User: What is the target, and where does the binder sit?

Target: MAAPDATTIRALLDEGMTQSDIARAAGVSRQRIHQIMKESGHESLITEVTENLPWEVERQFLTNTIYKAMRLHGHWMLDNDALTAGSLGKLRAFHRKLVAFNQVVDYDPAYQGIPGISNTPGFAYLPRRPEDGNYIIRVRQGVKLTPTGEKIWQLPSELP

Starting binder: GLEETFARAMRLANALLDNEHPEEDPEAIDEWEEAIEAFRERLEEAPEDWPGPIPLSYLRHELPGMDRLLRRYRRQLRRRRRRRQ

Modelled complex:
Amino acid sequence: MAAPDATTIRALLDEGMTQSDIARAAGVSRQRIHQIMKESGHESLITEVTENLPWEVERQFLTNTIYKAMRLHGHWMLDNDALTAGSLGKLRAFHRKLVAFNQVVDYDPAYQGIPGISNTPGFAYLPRRPEDGNYIIRVRQGVKLTPTGEKIWQLPSELP
Amino acid sequence: GLEETFARAMRLANALLDNEHPEEDPEAIDEWEEAIEAFRERLEEAPEDWPGPIPLSYLRHELPGMDRLLRRYRRQLRRRRRRRQ
């Protein structure tokens, strides 16, 4: 069985699989999966998104689809060629929602999963306010805005 | 109730938003329009001191978004039909 390419591995990781899960499914060692990611440079991009996240997201919330969309947005803003066609489709849907419903994303461990807003806890879409500007997040106390974050957590000038 | 109609309207909205070519599924757009109207009716009936977990201000904000997106899809359907002719 041929080993999956780095772009495929990243898509599976974004869906919640571990490197061990991916290795098992592909019939290769976990070390092979790790090496493929290292050779492609995807690990450095993944790290860069993580270091610039606006929140310290607790482990139990990493499966929320809003969180996954935020990561796809971050990857694309850092490297417009980083996403597979499938992931790009998910990012376009996310952008369409933010624009159509005039919304921003917020993280709070206290957010409940409410049907119509989010199916799992931790994240919510909120009505945009004028003070949100072009951000896709609610900037408030506890939000970390790094210099890179100030650039990437905004709607792009041209949607992908 | 109000919560259920909102949840259904948004579930259908999200399914359409996930579709790169919503103009190819007019039945889904029709079903969504019906869901929006059900939500609108329940929202109009809701008391100002609505006790539910989602604030009325949130729900009222979402309805114009649904209306705008529905109009966009109807325009896409009309453009598709002209191209297919």

Model: The target is a sigma factor-like helix-turn-helix DNA-binding protein from Corynebacterium. The 85-residue minibinder covers its helical residues from G89 to F101, a loop from I114 to I117, and strand residues including Q103, Y125 and P127. All structures and binding outcomes here are computed, not measured.

User: Binder Q76, in helix 3, makes no steady target contact. Is Q to R at position 76 worth synthesizing for tighter binding?

Model: Probably not; predicted binding looks unchanged. Arginine finds no lasting partner either, so the starting binder remains the working design.

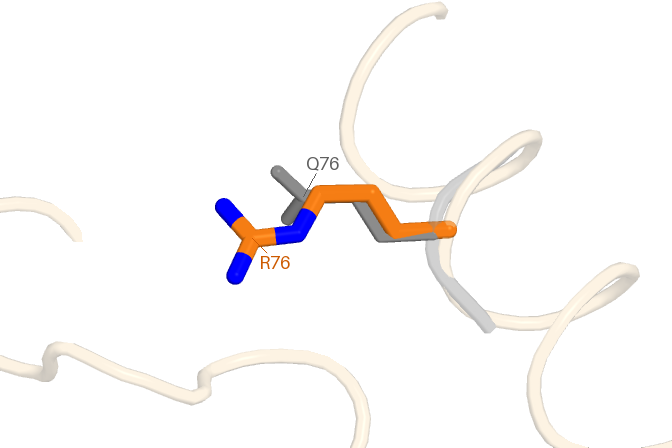
Q to R at position 76, with the old side chain gray and the new orange; target residues, blue elsewhere, are too distant to draw. Only one of the repeated predictions is pictured each time, with dashes for its possible hydrogen bonds; the description keeps to bonds found in a majority of the models.

User: Binder L17, in helix 1, rests against target R96 and K97, with a backbone hydrogen bond to R96. Binder loop residue I54 touches target I114 and I117. Are L to I at position 17 and I to V at position 54 tolerated together?

Model: No, predicted affinity falls sharply. I17 keeps the hydrogen bond and meets target A93, K97 and F101, while V54 loses I114. Side-chain shape may matter at either position.

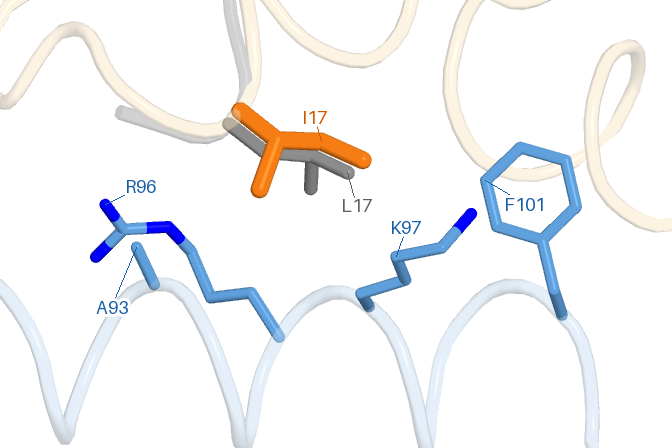
L to I at position 17, with target A93, R96, K97 and F101.

User: Imagine only L to A at position 17, trimming that leucine beside target R96 and K97. How would affinity compare?

Model: It is predicted to be much lower. No reliable bound arrangement emerges, suggesting that leucine's bulk helps anchor the binder.

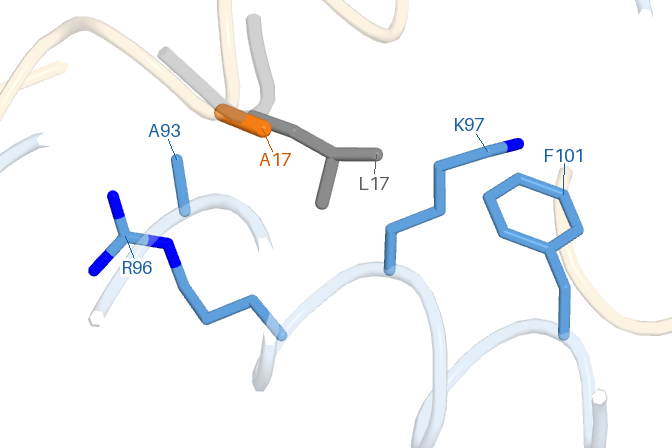
L to A at position 17, with target A93, R96, K97 and F101.

User: Binder M66, in helix 3, leans on target F101. Would M to L at position 66 mature affinity?

Model: No, it erodes predicted affinity. Leucine still touches F101 and binder F6 gains target I117, but binder E20 loses its salt bridge to target R96. Flexible methionine may fit better than branched leucine.

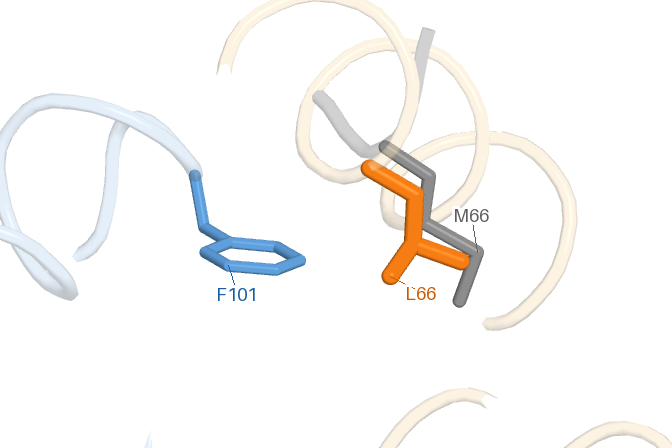
M to L at position 66, with target F101.

User: Binder G65, in helix 3, grazes target A100 and F101. Is G to M at position 65 worth making?

Model: Yes, likely: predicted binding improves, and this variant becomes the working design. M65 settles against target F101, as do binder A13 and L17, although binder H61 loses target N102. Methionine probably fills space beside the aromatic ring and may favor the helix more than glycine.

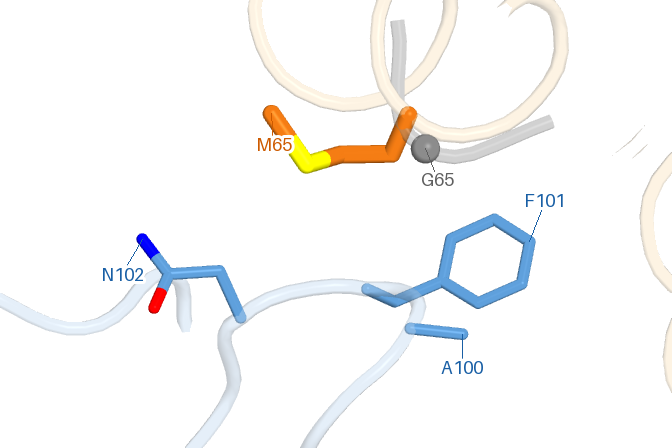
G to M at position 65, with target A100, F101 and N102.

User: Binder loop residue N19 brushes target R96. Is N to S at position 19 tolerated?

Model: Yes, with predicted affinity about unchanged. Serine stays similarly peripheral. Binder D18 gains a backbone hydrogen bond to R96 without evident benefit, and the mutation is not kept.

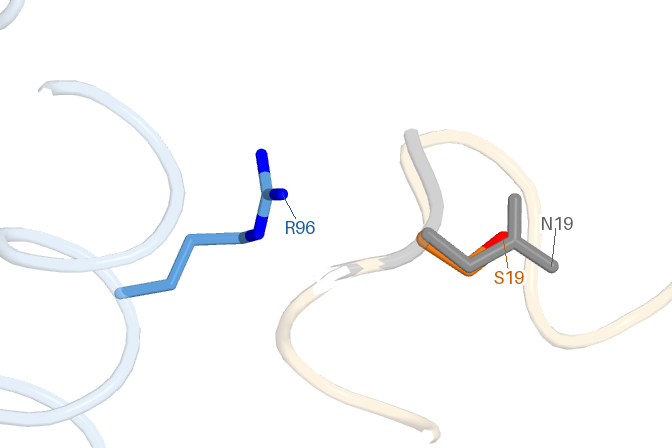
N to S at position 19, with target R96.

User: In helix 1, binder A7 touches target P115, while L17 now meets target R96, K97 and F101. How would A to L at position 7 with L to M at position 17 compare?

Model: Expected affinity is far below the working design's, with no dependable model of the complex. Crowding at 7 or poorer fit at 17 could be responsible.

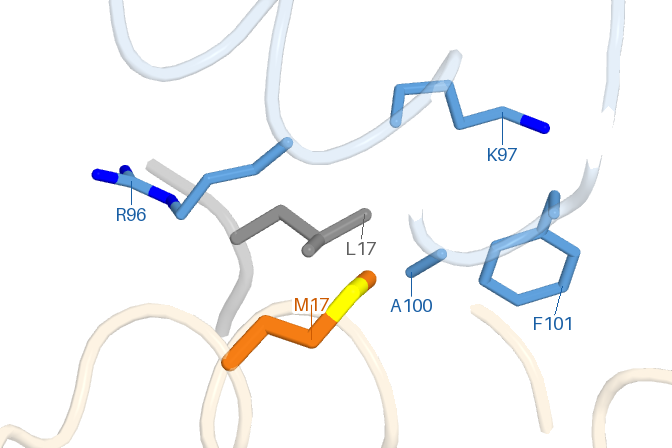
L to M at position 17, with target R96, K97, A100 and F101.

User: Also in helix 1, binder A13 contacts target F101, and N14 hydrogen-bonds to target K97. Would A to L at position 13 with N to R at position 14 mature affinity?

Model: No, modelled affinity erodes severely. L13 touches F101, but binder M10 and L17 lose it, and R14 merely skims target G116. Leucine may displace its neighbors, or the lost hydrogen bond may matter.

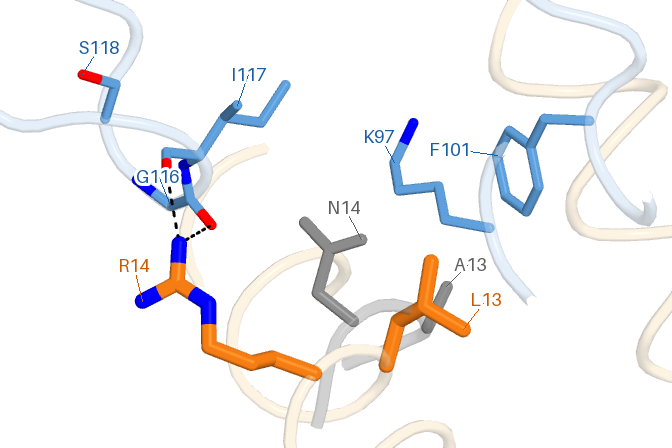
A to L at position 13 and N to R at position 14, with target K97, F101 and G116 through S118.

User: Binder loop residue E20 forms salt bridges with target R92 and R96, and I54 touches target I114 and I117. Is E to D at position 20 with I to W at position 54 worth synthesizing?

Model: No, it is predicted to bind far worse. Both replacements keep those partners, but binder F6 loses target G116, and binder Y58 loses its hydrogen bond to the target Y125 backbone. Bulky tryptophan may shift the binder, though its effect is not isolated.

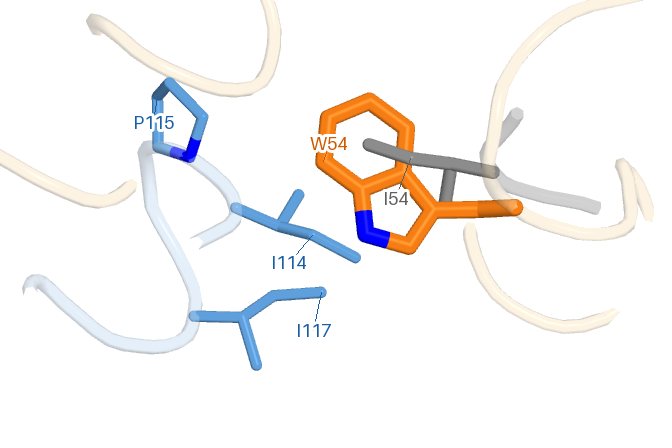
I to W at position 54, with target I114, P115 and I117.

User: Is N to Q at position 14 tolerated alongside I to W at position 54? The asparagine bonds to target K97; the isoleucine meets I114 and I117.

Model: No, much of the predicted affinity is lost. Q14 only brushes target K97 and G116, W54 lies against I114 and P115, and binder F6 and M10 lose G116. Tryptophan again looks suspect, but the missing hydrogen bond could contribute.

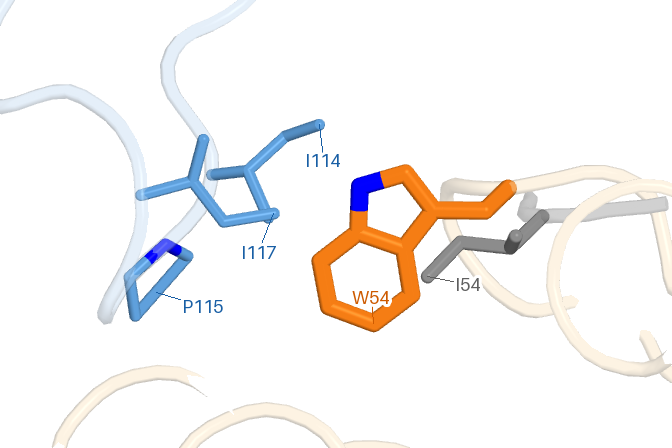
I to W at position 54, with target I114, P115 and I117.

User: Binder E62, in helix 3, hydrogen-bonds to target Q103. Imagine only E to L at position 62. How would affinity compare?

Model: It is predicted to be lower. Leucine contacts target F101 instead, while binder H61 loses target P127, L69 loses A100, and N14 loses its bond to K97. The added nonpolar contact apparently cannot replace the polar one.

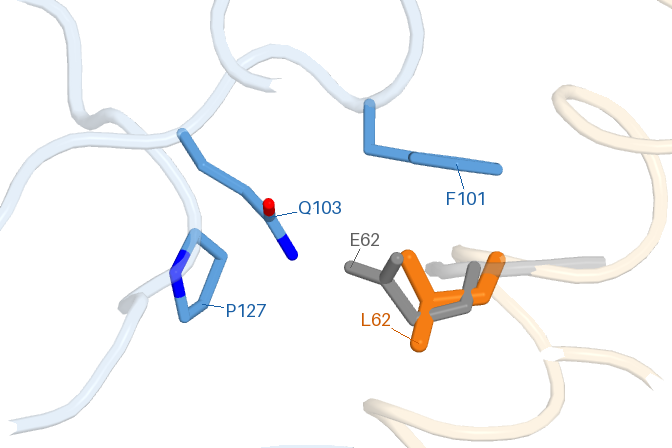
E to L at position 62, with target F101, Q103 and P127.

User: Binder loop residue P53 has no consistent target contact. Would P to Q at position 53 count as affinity-maturing?

Model: No, computed affinity stays flat. Glutamine reaches target I114, seemingly adding little, so proline stays.

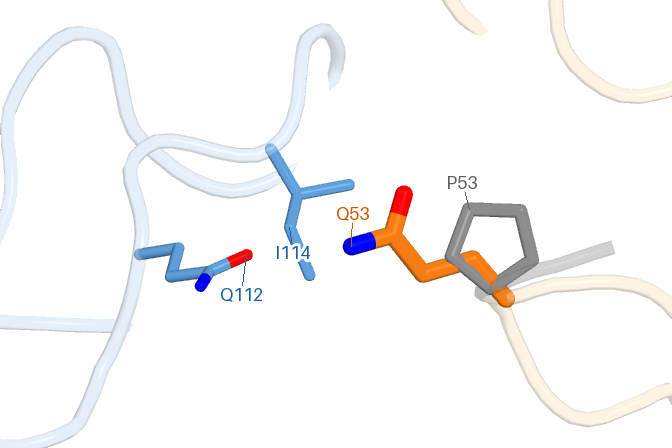
P to Q at position 53, with target Q112 and I114.

User: In helix 1, binder F6 covers target G116, and A7 touches P115. Is F to D at position 6 with A to F at position 7 worth making?

Model: No, predicted binding is much weaker. F7 meets target I114 and P115, but D6 holds no contact, and binder M10 loses target F101 and G116. A charge may suit this nonpolar loop poorly, or F7 may crowd it.

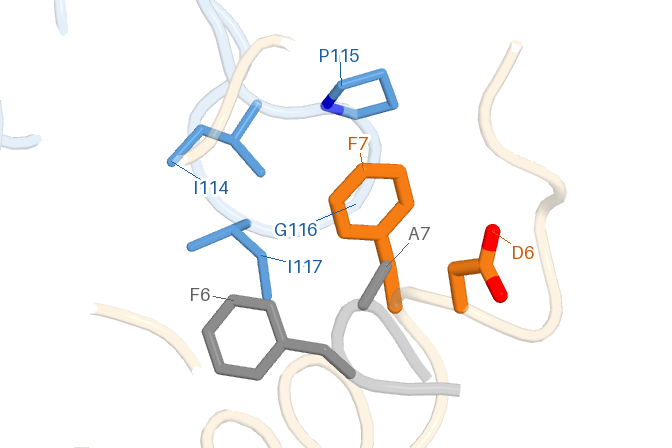
F to D at position 6 and A to F at position 7, with target I114 through I117.

User: Binder Y58, in helix 3, touches target I117 and P127 and bonds to the Y125 backbone; binder L17 sits against R96, K97 and F101. Are L to Q at position 17 and Y to R at position 58 tolerated?

Model: No, predicted affinity drops steeply, and no convincing complex emerges. Both mutations put more polar groups at packing sites, so either could be responsible.

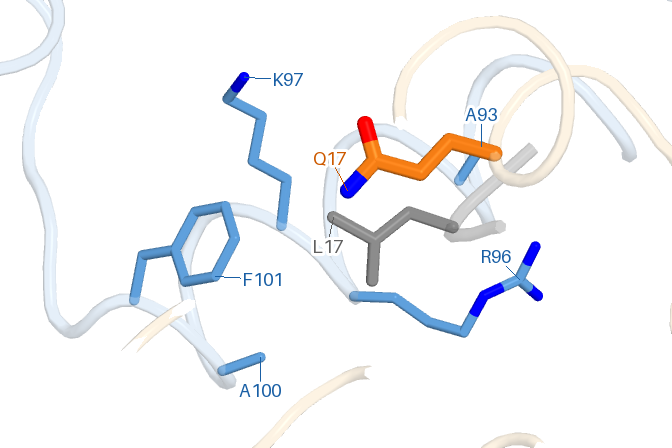
L to Q at position 17, with target A93, R96, K97, A100 and F101.

User: Binder D18, in helix 1, grazes target A93 and R96, while P64, in helix 3, has no steady contact. How would D to A at position 18 with P to E at position 64 compare?

Model: Predicted affinity is higher, and both mutations join the working design. A18 still only grazes those residues and E64 has no steady partner; binder F6 gains target I117 while L69 loses F101. These contacts don't clearly explain the gain, though either mutation might stabilize its helix.

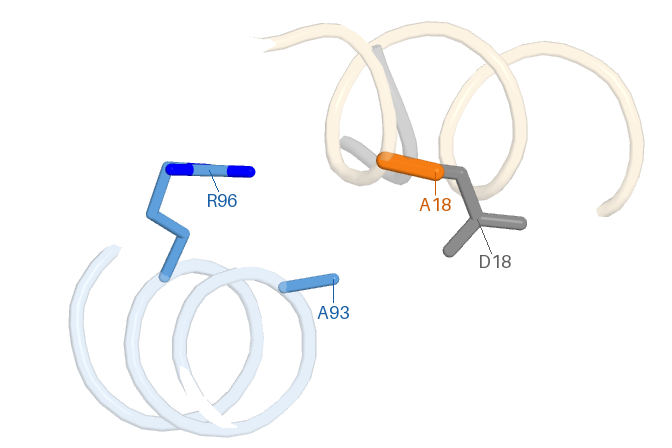
D to A at position 18, with target A93 and R96.

User: Which design is best overall?

Model: The one combining G to M at position 65, D to A at position 18 and P to E at position 64. It is predicted to bind far better than the start, with a confidently modelled interface.

Final binder: GLEETFARAMRLANALLANEHPEEDPEAIDEWEEAIEAFRERLEEAPEDWPGPIPLSYLRHELEMMDRLLRRYRRQLRRRRRRRQ

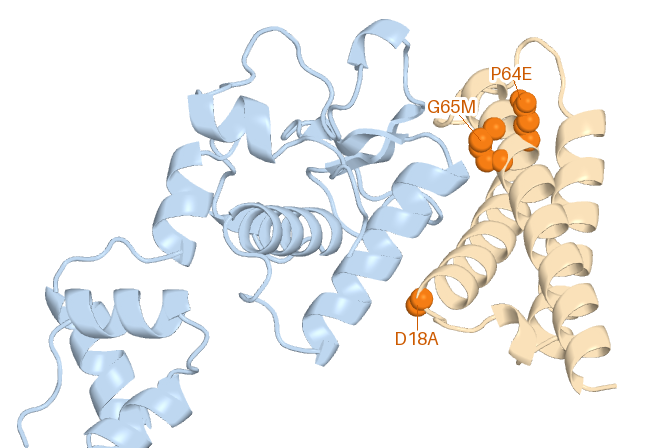
The final complex, with the target pale blue, the binder pale orange and the mutated side chains as orange spheres.

User: What does this target want from a binder?

Model: The predictions favor nonpolar side chains around target F101: methionines at binder positions 10, 65 and 66, small alanine at 13 and leucine at 17. Binder F6, A7 and I54 cover the target's I114 to I117 loop, while Y58 supplies both an aromatic ring and a hydrogen bond. The favored polar pairings are binder E20 with target R92 and R96, and binder E62 with target Q103. Helix-friendly residues at 18 and 64 are favored as a pair.

The predictions argue against alanine at 17 and leucine at 62 or 66. Other replacements at 17, extra bulk at 7, 13 or 54, longer side chains at 14, and charge at 6 or 58 also look risky, though that evidence comes only from paired mutations.